The target was a YbaB/EbfC family nucleoid-associated protein from Nocardia.

Target sequence: MPTRVIRLSRRNFDRGTTLSRANGPDEIQRINEQLAGIRGSARAQDGSVSIVADVGGRIKDLWIADWAVEQHGTQRLAEIIIDKHRTALAAAHDEALRVFDAPEGSRAPQL

Starting nanobody binder, numbered sequentially along the chain: QVQLVESGGGLVQAGGSLRLSCAASGALSSFDLVTWFRQAPGKEREFVAAVEISDGSTTYLPSVKGRFTISRDNAKNTVYLQMSSLKPEDTAVYYCGGPAYKNRNSARPNYYWGQGTQVTVSS

All structures and binding outcomes described here were computed, and none was measured.

The first trial modeled S106Q in the binder's CDR3 loop, and the substitution appeared to impair binding. S106 had made a backbone hydrogen bond with target R43, whereas the glutamine variant could not be placed reliably on the target. Glutamine has the same backbone as serine, so its longer side chain was the likelier problem. The starting design remained the running best.

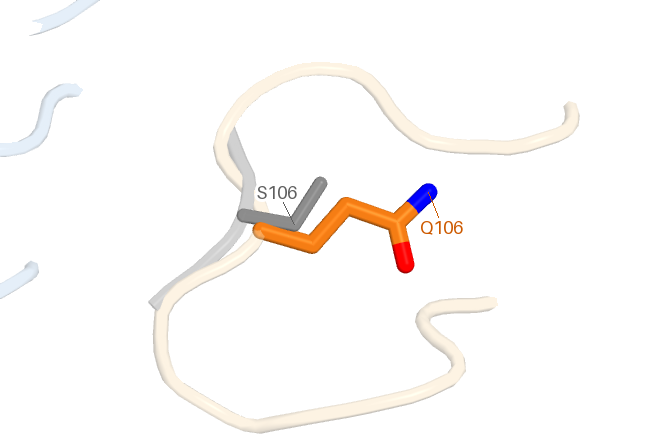
Binder S106Q, with the old side chain in gray and the new in orange; target residues, blue in the close-ups, are too distant to be drawn here. These views use one predicted model apiece and draw its polar contacts as dashes; the text counts only contacts that most of the models share.

The Y111H substitution in CDR3 was predicted to compromise affinity. Binder Y111 had rested against target W63, and with histidine no dependable binding arrangement emerged. A smaller, more polar ring may have been a poorer partner for the broad face of tryptophan.

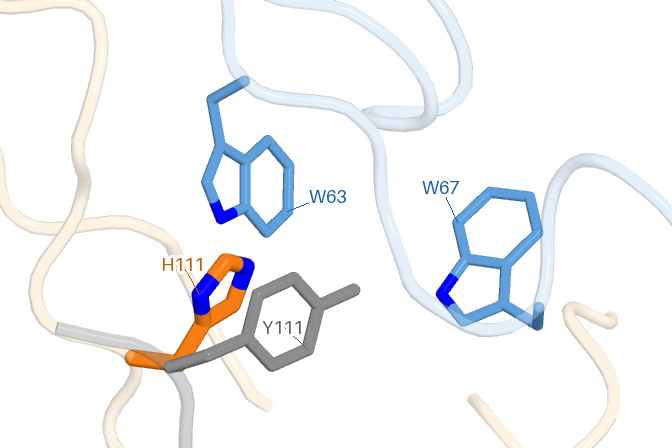
Binder Y111H with target W63 and W67.

In a word, the prediction for A107G in CDR3 was worse. Binder A107 had nestled against target S50, I51 and D61 and made a backbone hydrogen bond with that serine. The glycine variant's position was uncertain, plausibly because removing the methyl group both reduced packing and loosened the loop.

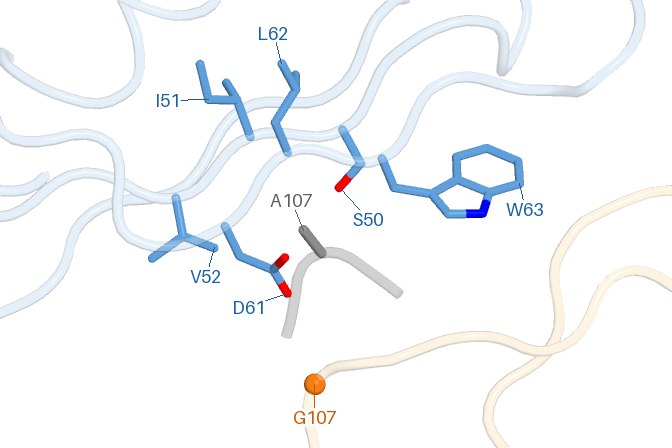
Binder A107G laid onto the earlier design's pose, with target S50, I51, V52, D61, L62 and W63.

Next to be modeled was A50Y in CDR2, which appeared to weaken binding. Binder A50 had only grazed target Q45 and D46, and tyrosine left the complex poorly defined. A light contact need not mean spare room, and the ring may have crowded this target loop.

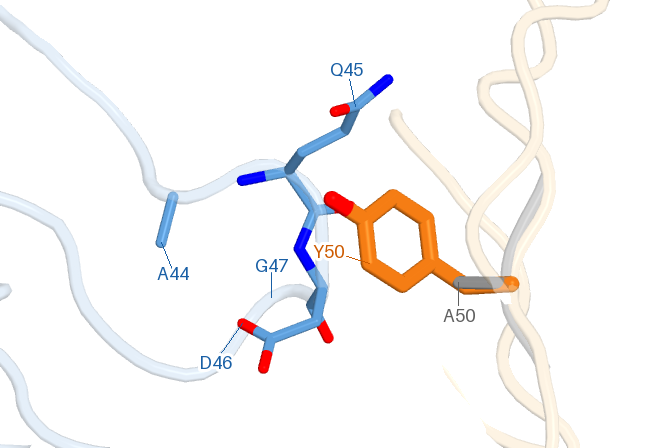
Binder A50Y laid onto the earlier design's pose, with target A44, Q45, D46 and G47.

The L33I substitution in CDR1 lowered predicted affinity. Binder L33 had lain against target Q45 and D46, but the variant had no trustworthy placement. Leucine and isoleucine are hydrophobic residues of equal size that branch at different carbons, so shape probably mattered here.

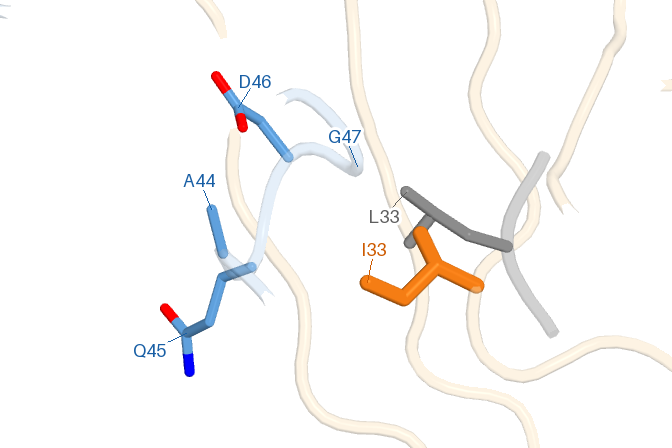
Binder L33I with target A44, Q45, D46 and G47.

The computed verdict on D32I in CDR1 was, in short, worse. Binder D32 had formed a salt bridge with target R43, which uncharged isoleucine cannot do. The lost charge may have contributed, although the variant's pose was too uncertain to inspect.

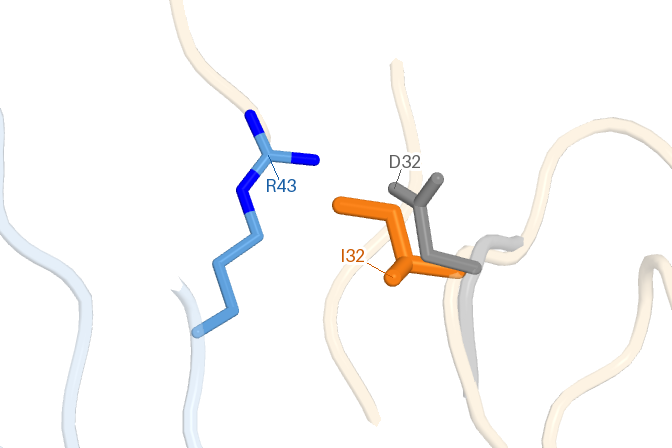
Binder D32I laid onto the earlier design's pose, with target R43.

When N103H in CDR3 was modeled, it appeared to leave binding about the same. Binder N103 had merely brushed target R43, and histidine made no consistent contact. Little seemed to depend on this side chain, and the substitution was not kept.

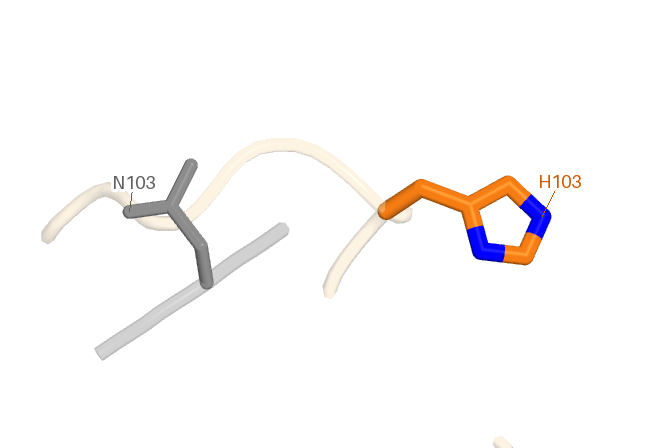
Binder N103H, with the old binder laid onto the new pose and no target residue near enough to draw.

The D32E substitution in CDR1 was predicted to reduce affinity. Glutamate retained the charge that binder D32 had paired with target R43, yet no reliable complex emerged. Together with the isoleucine result, this suggested that aspartate's short reach mattered and that charge alone was insufficient.

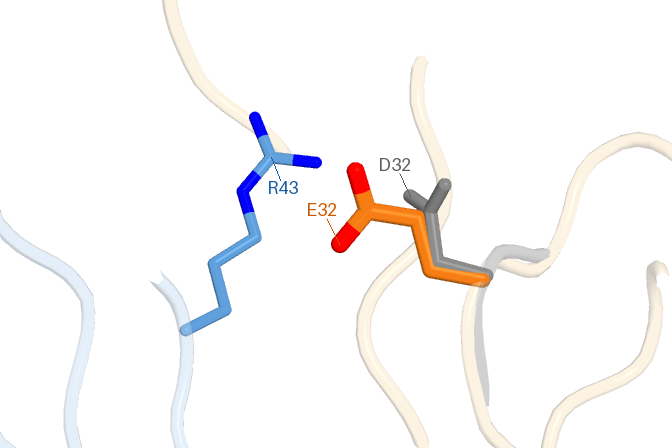
Binder D32E laid onto the earlier design's pose, with target R43.

Summed up in a word, the prediction for N105Y in CDR3 was better. Binder N105 had leaned on target R39, and tyrosine kept the same partner. An aromatic ring offers arginine a broader surface and can attract its positive charge, which may explain the gain. The N105Y design became the running best.

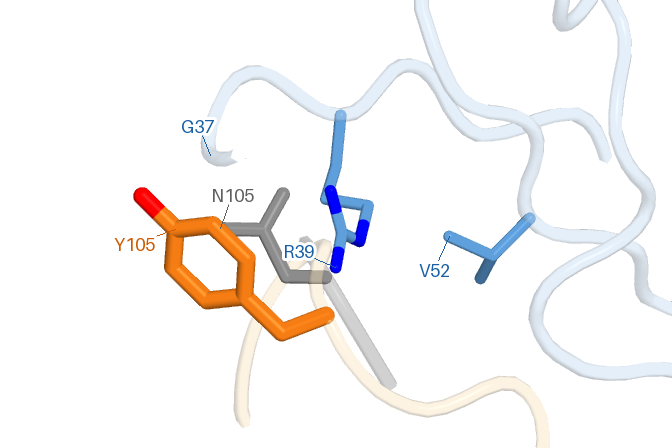
Binder N105Y with target G37, R39 and V52.

Modeled on that new background, T59Y in CDR2 appeared to impair binding. Binder T59 had lightly touched target Q45 and D46, and tyrosine settled against Q45. Binder R108 also gained packing with target D61, but binder F47 left target W67, and binder A107 lost its backbone hydrogen bond to target D61. The larger residue may have bought local contact at the expense of the overall fit.

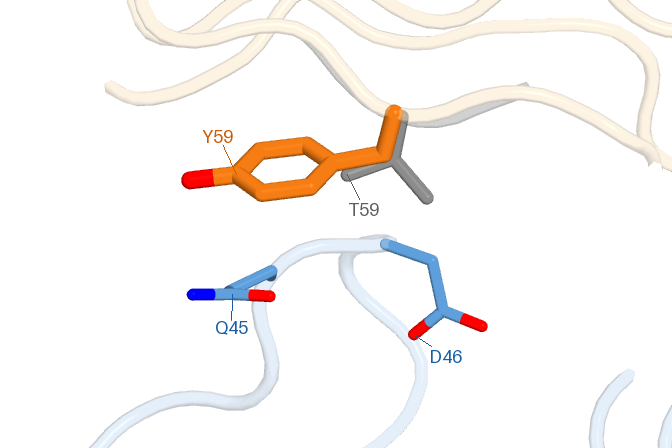
Binder T59Y with target Q45 and D46.

The R104Y substitution in CDR3 left predicted affinity essentially unchanged. Binder R104 had skimmed target R39, S41, R43 and V52, whereas tyrosine lay against target G40 and S41 and hydrogen-bonded with the latter. Binder R108 gained packing with target D61, while binder A107 lost its backbone bond to that residue and its contact with target L62. Gains and losses seemed to cancel, and arginine was retained.

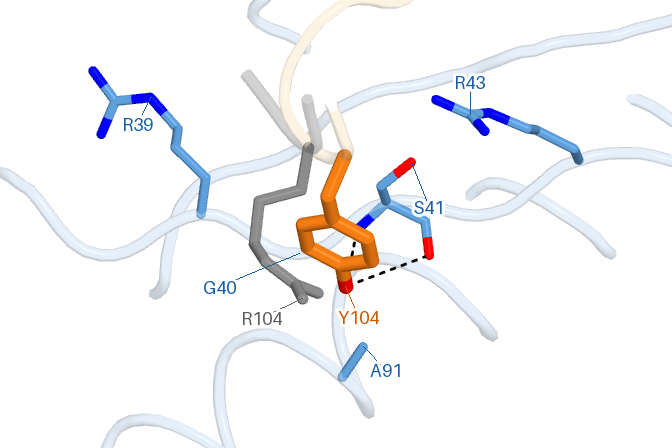
Binder R104Y with target R39, G40, S41, R43 and A91.

For Y101K in CDR3, the one-word prediction was neutral. Binder Y101 had rested on target R43, and lysine found no lasting partner. That arginine instead gained packing from binder D32 and L33 and a salt bridge with binder E52. These perhaps offset the missing ring and the other losses: binder L33 against target Q45, binder E44 against target E70, and the backbone bond between binder F47 and target Q71. The running best stood.

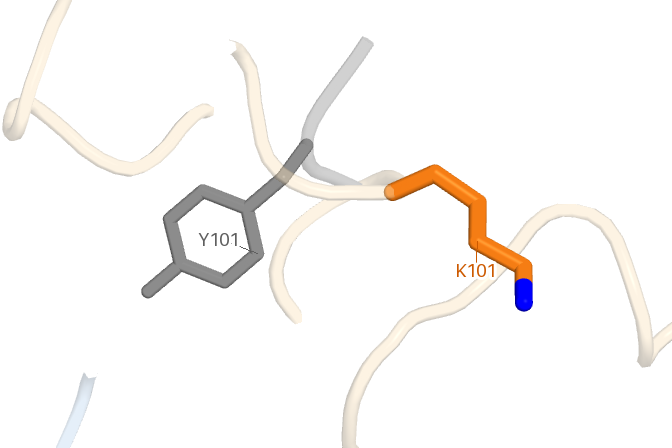
Binder Y101K, with the old binder laid onto the new pose and no target residue close enough to show.

The next trial modeled S106L in CDR3, and binding appeared to suffer. In the running best, binder S106 hydrogen-bonded to target D61, while leucine made only glancing contact with target V52 and D61. Farther away, binder F47 lost its packing and backbone bond with target Q71. As with glutamine, the side chain may have been too long to sit comfortably.

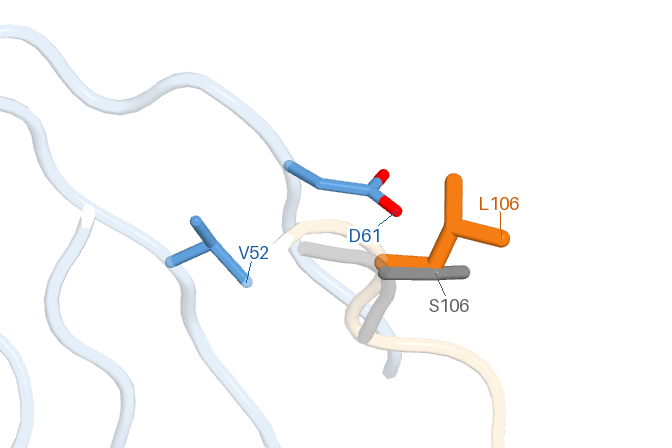
Binder S106L with target V52 and D61.

The S57H substitution in CDR2 compromised predicted affinity. Binder S57 had scarcely reached target Q45, whereas histidine pressed against it and formed a hydrogen bond. Binder R104 added a backbone bond to target S41, and binder R108 added packing with target D61. However, binder A107 lost its backbone bond to target D61 and its contact with target L62. Those losses may have mattered, but they also accompanied the neutral R104Y, so the contacts did not fully explain the result.

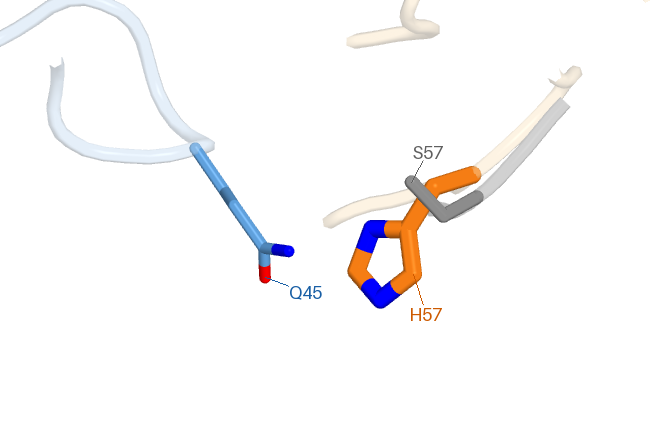
Binder S57H with target Q45.

Neutral best described the prediction for Y101S in CDR3. Serine gave up the tyrosine's contact with target R43, which gained a backbone bond with binder D32, packing with binder L33 and a salt bridge with binder E52. Binder L33 left target Q45 and D46, and binder E44 left target E70. As with lysine, neighbors seemed able to cover for the ring, and the running best was unchanged.

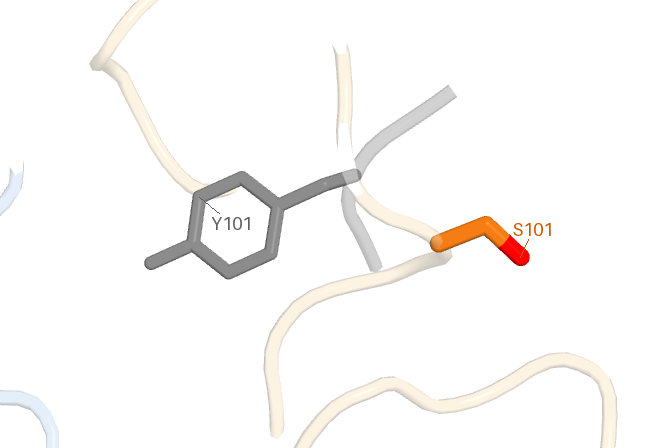
Binder Y101S, with the old binder laid onto the new pose and no target residue within drawing distance.

When Y111G in CDR3 was modeled, it appeared to weaken binding. Glycine lost the tyrosine's contact with target W63. Binder D32, L33 and E52 again gained contacts with target R43, while binder L33 left target D46, binder E44 left target E70, and binder F47 lost its backbone bond to target Q71. Alongside the histidine result, this pointed to a need for a large aromatic side chain here.

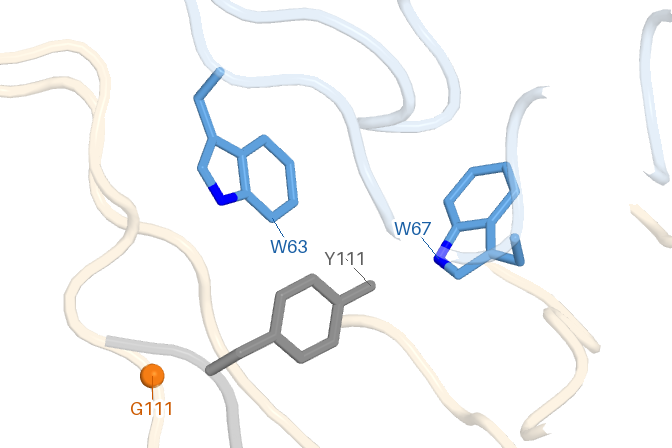
Binder Y111G with target W63 and W67.

The S106V substitution in CDR3 was predicted to boost affinity greatly. Valine gave up the serine's hydrogen bond to target D61 and only brushed target R43, V52 and D61, so the contacts did not account for so large a gain. Valine is shorter than glutamine or leucine and branches next to the backbone, so it may have steadied the loop without crowding it. S106V joined N105Y in the running best.

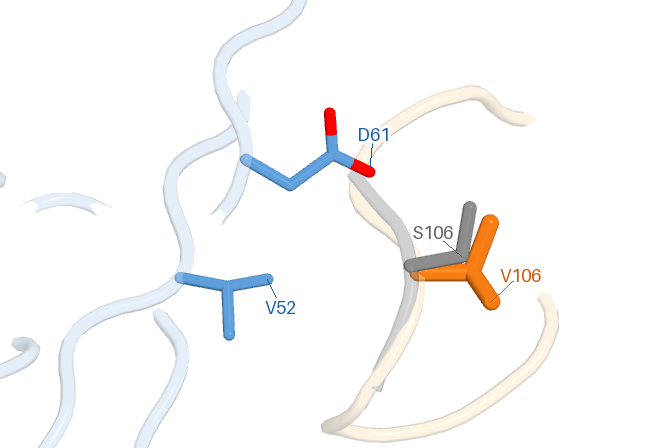
Binder S106V with target V52 and D61.

Put briefly, the prediction for P109Y in CDR3 was far worse. Binder P109 had sat against target W63, and the tyrosine variant could not be positioned with any certainty. Proline probably supplied both a compact packing surface and a backbone constraint that tyrosine could not reproduce.

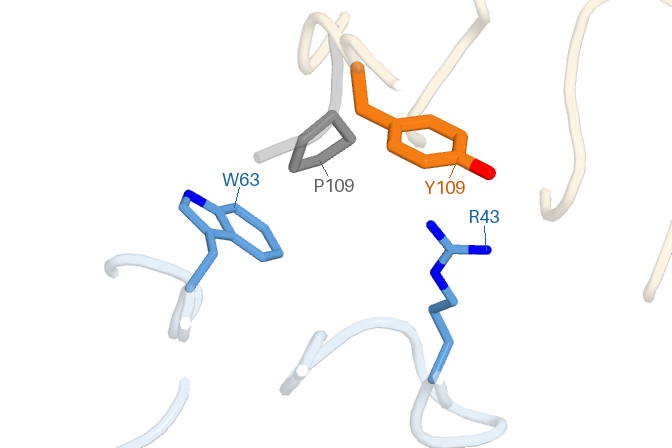
Binder P109Y laid onto the earlier design's pose, with target R43 and W63.

Modeled next was P99L in CDR3, and it appeared to enhance binding. Binder P99 had made no persistent target contact, and leucine only just reached target G47. Elsewhere, salt bridges formed between binder R45 and target D66 and between binder E52 and target R43, while binder N103 lost a backbone bond to target R43. The benefit was probably indirect, with a freer loop letting the nanobody settle differently. The substitution was kept.

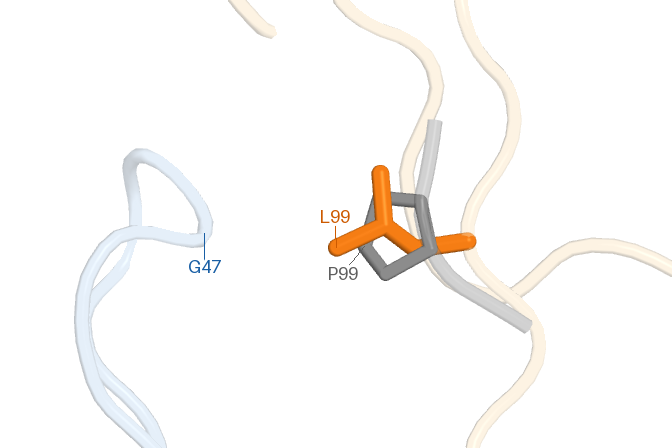
Binder P99L with target G47.

The best design overall carried P99L, N105Y and S106V. It was predicted to bind far better than the starting design, and its interface was modeled with confidence.

Final sequence: QVQLVESGGGLVQAGGSLRLSCAASGALSSFDLVTWFRQAPGKEREFVAAVEISDGSTTYLPSVKGRFTISRDNAKNTVYLQMSSLKPEDTAVYYCGGLAYKNRYVARPNYYWGQGTQVTVSS

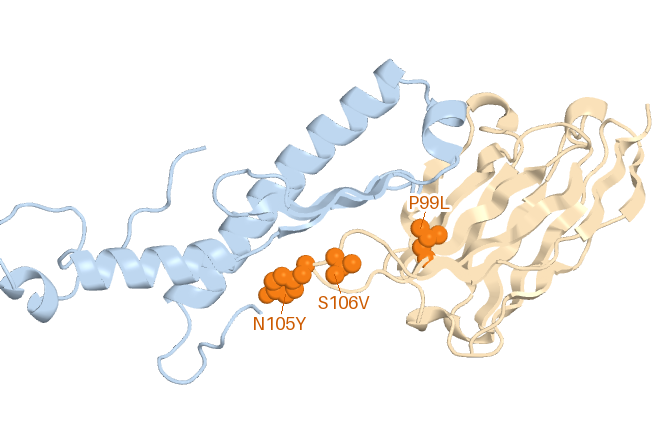
The whole final complex, with the target in pale blue, the binder in pale orange and the side chains changed by P99L, N105Y and S106V as orange spheres.

For this target, the predictions favored a CDR3 fitted closely around target W63 and the neighboring strand residues. Binder A107 supplied a small side chain and backbone bonds to target S50 and D61, while binder R108, P109 and Y111 gathered around the tryptophan. The preferred supporting residues in the binder were an aromatic at 105 against target R39, a compact valine at 106 and leucine at 99. Binder positions 101, 103 and 104 tolerated the substitutions tried, although R104 finally formed a salt bridge with target E95.

Beyond CDR3, the favored design set the binder's framework aromatics F37 and F47 against target W67, and its small polar S57 and T59 in hydrogen bonds with target Q45. Complementary charges paired binder R45 with target D66 and binder E52 with target R43.

The predictions disfavored bulky rings at binder positions 50, 57 and 59, longer side chains at 106, glycine at 107, tyrosine in place of P109, and smaller replacements for Y111. They also argued against even conservative changes to binder D32 and L33, although neither was among the final design's main contacts.